# Tuning a minibinder against an invasion associated locus B protein

Our target is an invasion associated locus B family protein from the Rhizobium/Agrobacterium group: MATALKEFTIALGLLASDPAAVGPQLGLSGYVWHLVDTQHCKHVRGTDCRLLTTKWDWKRPQIFTVSLRPRQKKGRIELGLDLDNQDRTDTDTVCIMLIARNEEGTVLGGGFVSFEVPSQQRRLEDVSVVIGDNRMPKRLEIGSKQCDETYKRDRKSALRVLSGS

Our starting point is this 70-residue minibinder: NKVEKELEEFVKEIYETFSKKGSITSEEALEIYELIAKEAKKYGAIKAVPMFFVANGVITITVRIEVPEQ

Let's look at the site. The binder's second strand pairs with the target's N-terminal strand, whose F8, I10 and L12 meet the binder's first helix. The binder's first strand pairs with target G110 and F112, and its second helix rests on the target helix bearing R155 and L159.

Every structure and every change in binding here is computed, not measured. Each step mutates the best binder so far, which we call the reference.

## Step 1: F18Y and I65V

F18, in the first helix, touches target L12. I65, in the second strand, pairs its backbone with target K6 and lies against K6 and F8. With both mutations, predicted association is favored over the starting design.

Y18 and V65 keep those partners, while binder V67 gains packing against target A4. The contacts don't reveal which mutation helps. We carry both forward.

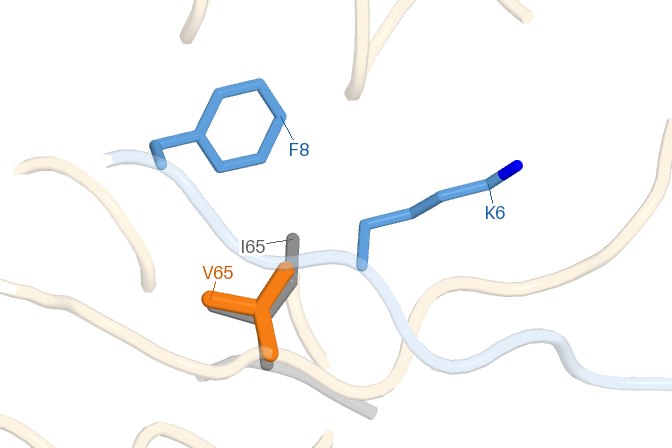
I65V beside target K6 and F8, with the old side chain gray, the new one orange and target residues blue. These views use one predicted model apiece and draw its polar contacts as dashes; some don't hold up in repeat predictions, and the text doesn't count them.

## Step 2: T25V and I46L

T25, in a loop, grazes target L14 and L15, and I46, in the first strand, grazes target T3. This binder is predicted to stick about as well as the reference, which stays.

V25 remains peripheral, and L46 has no lasting target contact. Neither seems buried enough in the interface for the swap to matter.

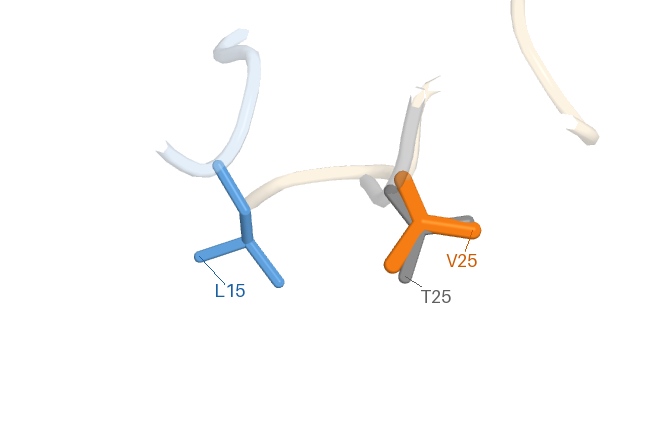
T25V beside target L15.

## Step 3: S26K and V65I

S26, in the second helix, touches target L159, while V65 meets target K6 and F8. Predicted binding shows no real movement, so we keep the reference.

K26 retains target L159, reaches R160 and hydrogen-bonds to S165, so extra contacts need not bring a gain. I65 keeps the same partners, suggesting that either beta-branched residue fits there.

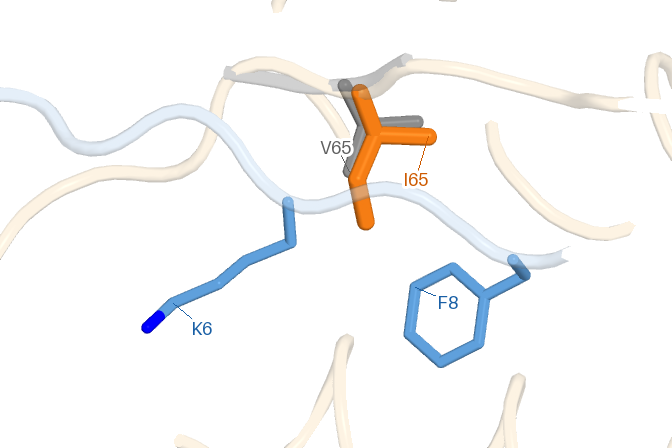
V65I beside target K6 and F8.

## Step 4: V11I, I24V and I61K

V11, in the first helix, touches target I10. Loop residue I24 touches target L12 and makes backbone hydrogen bonds to G13 and L15. I61, in the second strand, pairs with target I10. Predicted association is strongly disfavored relative to the reference.

No reliable bound structure emerges. A lysine charge in hydrophobic surroundings is a plausible cause, but we cannot separate the three mutations.

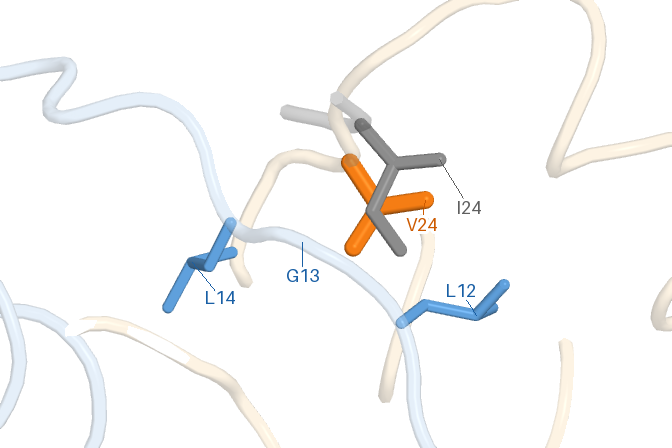
I24V, overlaid on the reference pose, with target L12, G13 and L14.

## Step 5: Y18K, F53S and P68M

Y18 touches target L12. F53, in the first strand, covers target G111, V113 and S128 through V130, and P68 grazes target A2 and T3. This binder is expected to stick about as well as the reference, and we adopt nothing.

K18 still touches target L12, and M68 reaches target M1. S53 keeps target V129 and hydrogen-bonds to the V130 backbone, perhaps offsetting the lost ring.

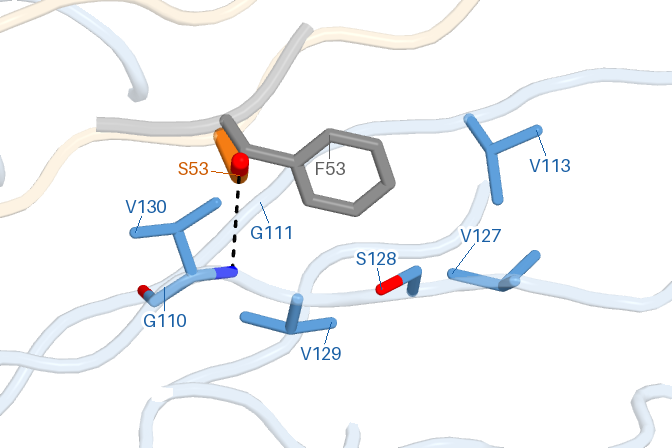
F53S among target G111, V113, V129 and V130.

## Step 6: K47N, A55S and I59Q

In the first strand, K47 sits near the like charge of target R123, and A55 touches target V130 and I131. I59, in the second strand, pairs with target L12 and nestles among L12, L14 and L159. The direction of predicted binding is steeply downward.

We have no trustworthy pose to inspect. Two hydrophobic contacts receive polar groups, which probably cost too much to strip of water.

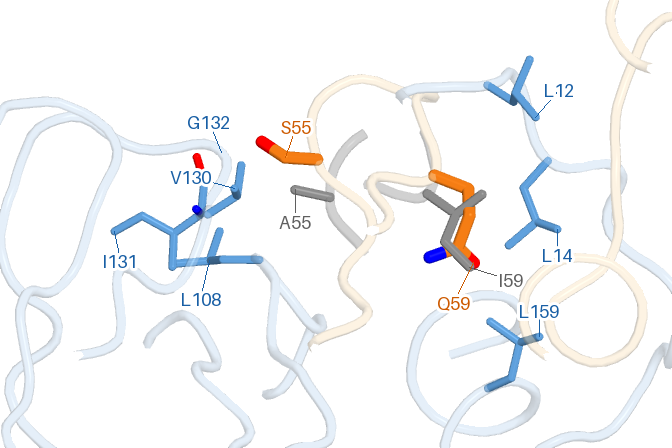
I59Q and A55S, overlaid on the reference pose, with target L12, L14, V130, I131 and L159.

## Step 7: G57Y and V58M

G57, in the loop between the strands, makes a backbone hydrogen bond to target L14. Its neighbor V58 touches target A11. For this pair, modelled association is heavily disfavored.

The binder cannot be placed with confidence. Glycine allows backbone angles that tyrosine resists, so the turn may be strained, although methionine could contribute.

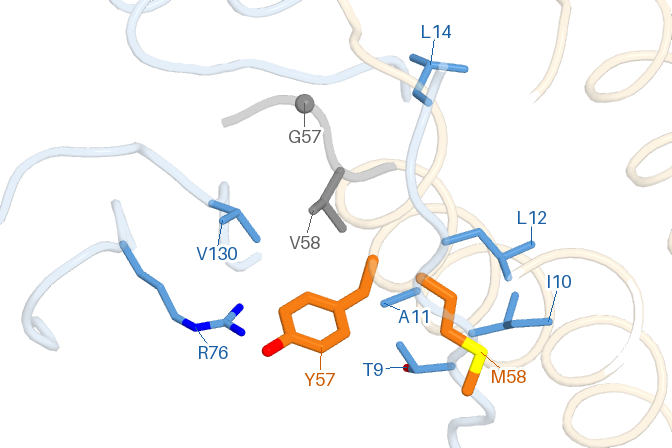
G57Y and V58M, overlaid on the reference pose, with target A11, L12 and L14.

## Step 8: F53S, I59L and V65L

F53 covers the patch around target V129, I59 touches target L12, L14 and L159, and V65 meets target K6 and F8. This binder is predicted to stick far worse than the reference.

Both leucines keep their backbone pairing, but L59 loses packing against target L12 and L159, and L65 against target K6. Since F53S is tolerated in step 5, suspicion falls on the leucines, which branch farther from the backbone and may fit these strand sites poorly.

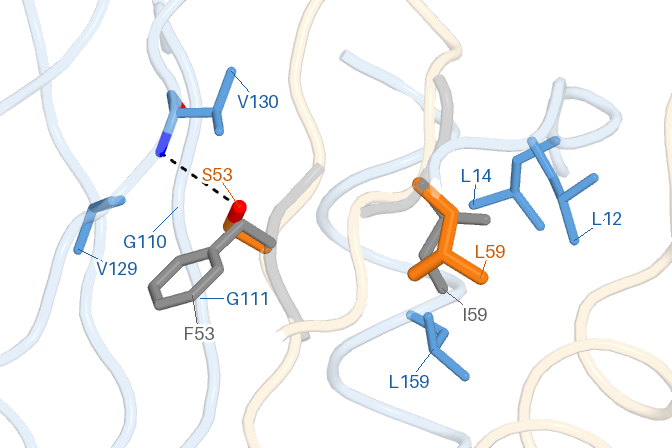
F53S and I59L with target L12, L14, V129, V130 and L159.

## Step 9: E4D, V54E and E66K

E4, in the first helix, forms a salt bridge with target K6 and touches F8. V54, in the first strand, pairs with target G110 and touches L14 and L162. E66 hydrogen-bonds to target T3 and touches L5. Predicted binding heads sharply downward.

No dependable pose results. Burying glutamate between two target leucines looks the likeliest problem, though nothing isolates it.

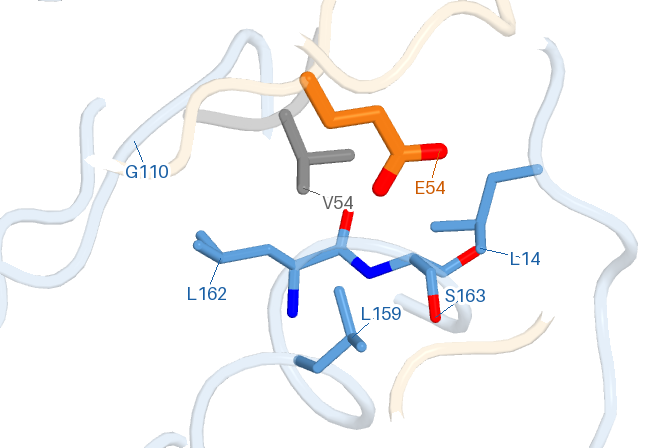
V54E, overlaid on the reference pose, with target L14, G110 and L162.

## Step 10: S23P, S26N and V58I

Loop residue S23 touches target L15, S26 touches target L159, and V58 touches target A11. For this trio, predicted association is favored over the reference.

P23 now spans target G13, L14 and L15. N26 keeps target L159 and hydrogen-bonds to S17 and S163, while I58 meets target L12. Proline may steady the loop, and asparagine's amide may tie together two parts of the target. We cannot divide the credit, and all three enter the reference.

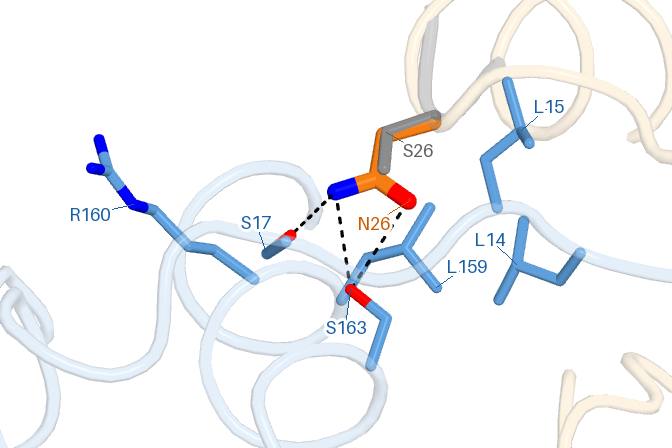
S26N with target S17, L159 and S163.

## Step 11: I46K, I59V and P68E

I46 and P68 brush the target's N-terminal end, while I59 pairs with target L12 and touches L12, L14 and L159. This binder is expected to stick far worse than the new reference.

K46 makes no lasting contact, and E68 touches target T3. V59 now pairs with target L14, and binder L7 moves from target F8 to I10. The binder appears to slip two residues along the target strand.

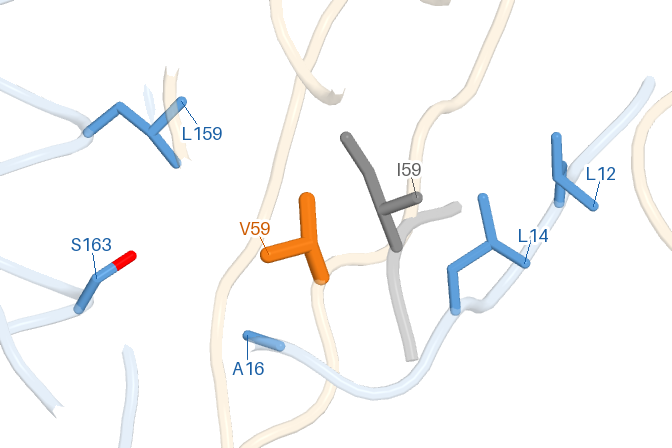
I59V with target L12, L14 and L159.

## Step 12: I36L, I59V and P68E

I36, in the second helix, touches target I10. I59 again starts among the three target leucines, and P68 near target A2 and T3. Computed association is strongly disfavored.

L36 loses its target contact, E68 touches target T3, and V59 pairs with target L14 without its former packing. The recurring slip points toward the two mutations shared with step 11.

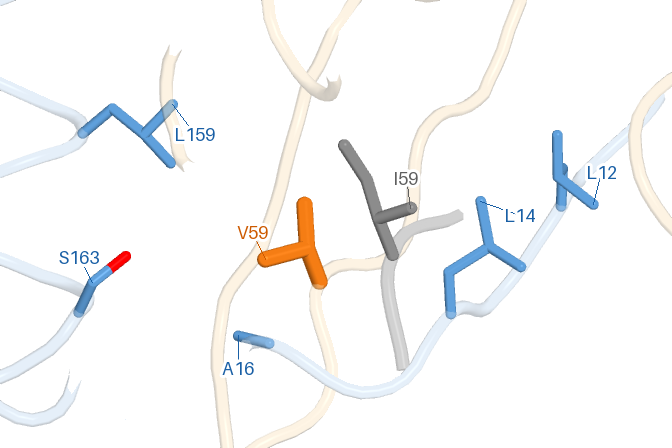
I59V near target L12, L14, A16 and L159.

## Step 13: Y18V, I32L and V54F

Y18 touches target L12, and I32, in the second helix, grazes target I10 and L12. V54 sits against target L14 and L162. Predicted binding falls a long way.

V18 keeps target L12, and L32 stays marginal. F54 adds target L159 and S163, but binder P23 loses target G13 and L14, and binder N26 loses its bond to target S17. The bulky ring may wedge this corner apart.

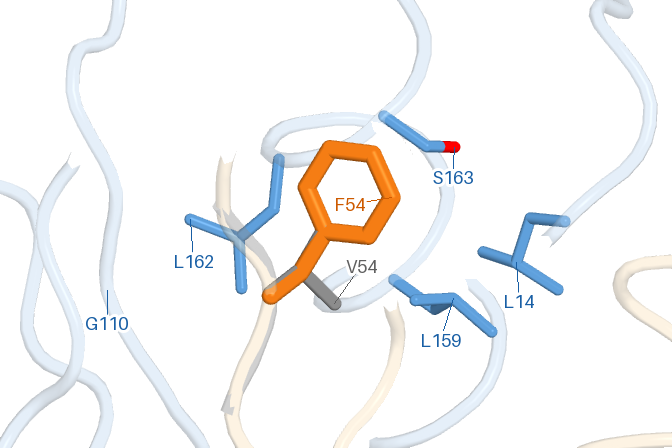
V54F among target L14, L159, L162 and S163.

## Step 14: T17K and I59V

T17, in the first helix, has no lasting target contact, whereas I59 touches target L12, L14 and L159. This binder is predicted to stick far worse than the reference.

K17 stays off the interface. The pose shifts, with V59 pairing with target L14 and touching A16. Because this happens without P68E, I59V becomes the leading suspect.

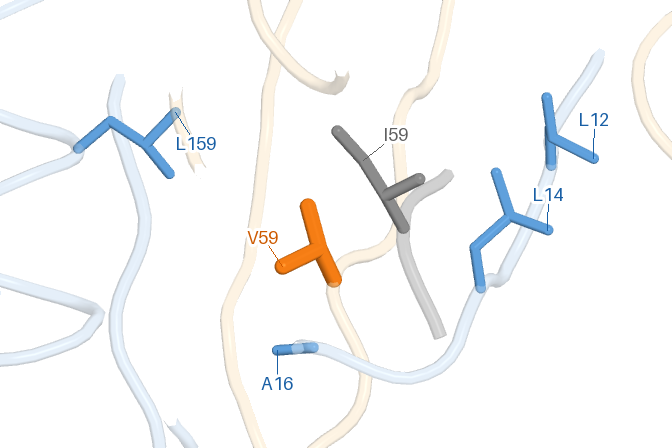
I59V beside target L12, L14, A16 and L159.

## Step 15: I59V and P68E

I59 links target L12 and L14 to target L159, and P68 skims target A2 and T3. With just these mutations, predicted association is heavily disfavored.

The pose shifts again: V59 pairs with target L14 and touches A16, and E68 meets target T3. Valine is only one carbon smaller, yet that carbon may help hold the strands in register.

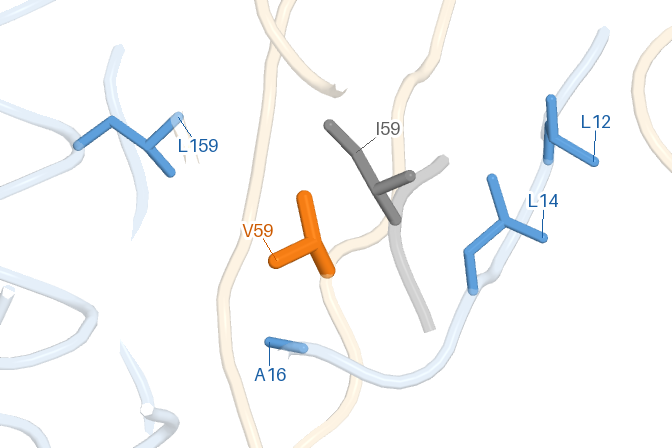
I59V amid target L12, L14, A16 and L159.

## Step 16: P50A, F53H and N56D

P50, in the first strand, grazes target V113 and S114. F53 covers the patch around target V129, and loop residue N56 grazes target L108 and G132. The direction of computed binding is steeply downward.

Without a credible pose, contacts cannot explain this. Serine is tolerated at binder position 53 in step 5, so losing phenylalanine seems insufficient. Altered strand or turn geometry may contribute.

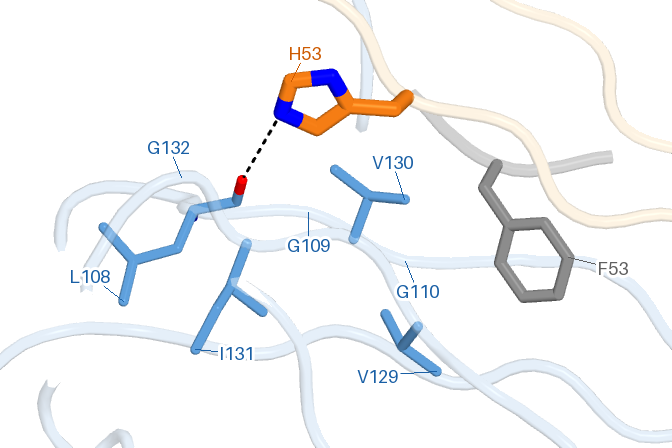
F53H with target G110, V129, V130 and I131.

## Step 17: L7I, I58T and E66Q

L7, in the first helix, touches target F8. In the second strand, I58 touches target L12, and E66 hydrogen-bonds to target T3 and touches L5. This binder is expected to stick far worse than the reference.

In a shifted pose, I7 touches target F8 and I10, T58 meets target G13, and Q66 keeps only target L5. Binder E4 loses its salt bridge to target K6. Apparently the alignment can slip even with I59 intact.

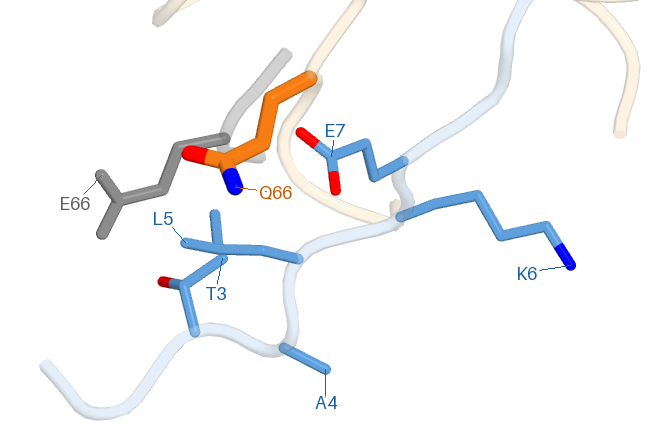
E66Q along target T3 through E7.

## Step 18: Y15E, I24L and V49R

Y15, in the first helix, covers target I10 and L12. I24 touches target L12 and bonds to the G13 and L15 backbone. V49, in the first strand, touches target F115 and E125. Predicted binding moves downward, so the reference stays.

L24 preserves its contacts. E15 keeps target I10 and bonds to the A11 backbone but loses L12, while R49 finds no stable partner. Trading hydrophobic packing for charge is the likely cost.

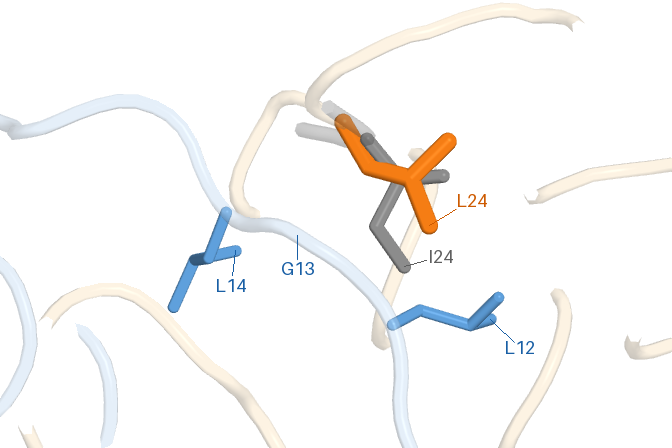
I24L beside target L12, G13 and L14.

## What this target wants

The best design overall comes from step 10 and carries F18Y, S23P, S26N, V58I and I65V: NKVEKELEEFVKEIYETYSKKGPITNEEALEIYELIAKEAKKYGAIKAVPMFFVANGIITITVRVEVPEQ

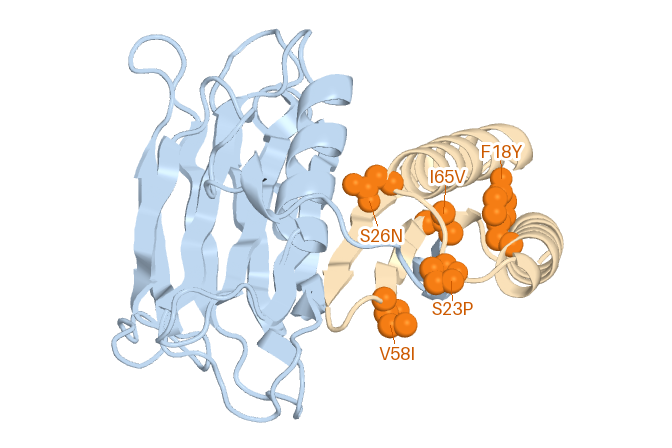
The whole final complex, with the target pale blue, the binder pale orange and side chains that differ from the start as orange spheres.

The predictions favor a binder whose strands pair in register with the target's while its first helix covers target F8, I10 and L12. The clearest preference is for isoleucine at binder position 59, among target L12, L14 and L159. Every variant with valine, leucine or glutamine there fares far worse, though each carries other mutations.

Nearby in the binder, the predictions favor a compact hydrophobic residue at 54, glycine at 57, and P23, N26 and I58 as a group. They also support keeping the packing of Y15 and V49, with valine or isoleucine at 65. Positions 25 and 46 accept mild swaps, while 18 and 53 give mixed results.

The predictions argue against charged or polar groups in the leucine cluster, extra bulk at binder positions 54 and 57, and changes that let the strands slide.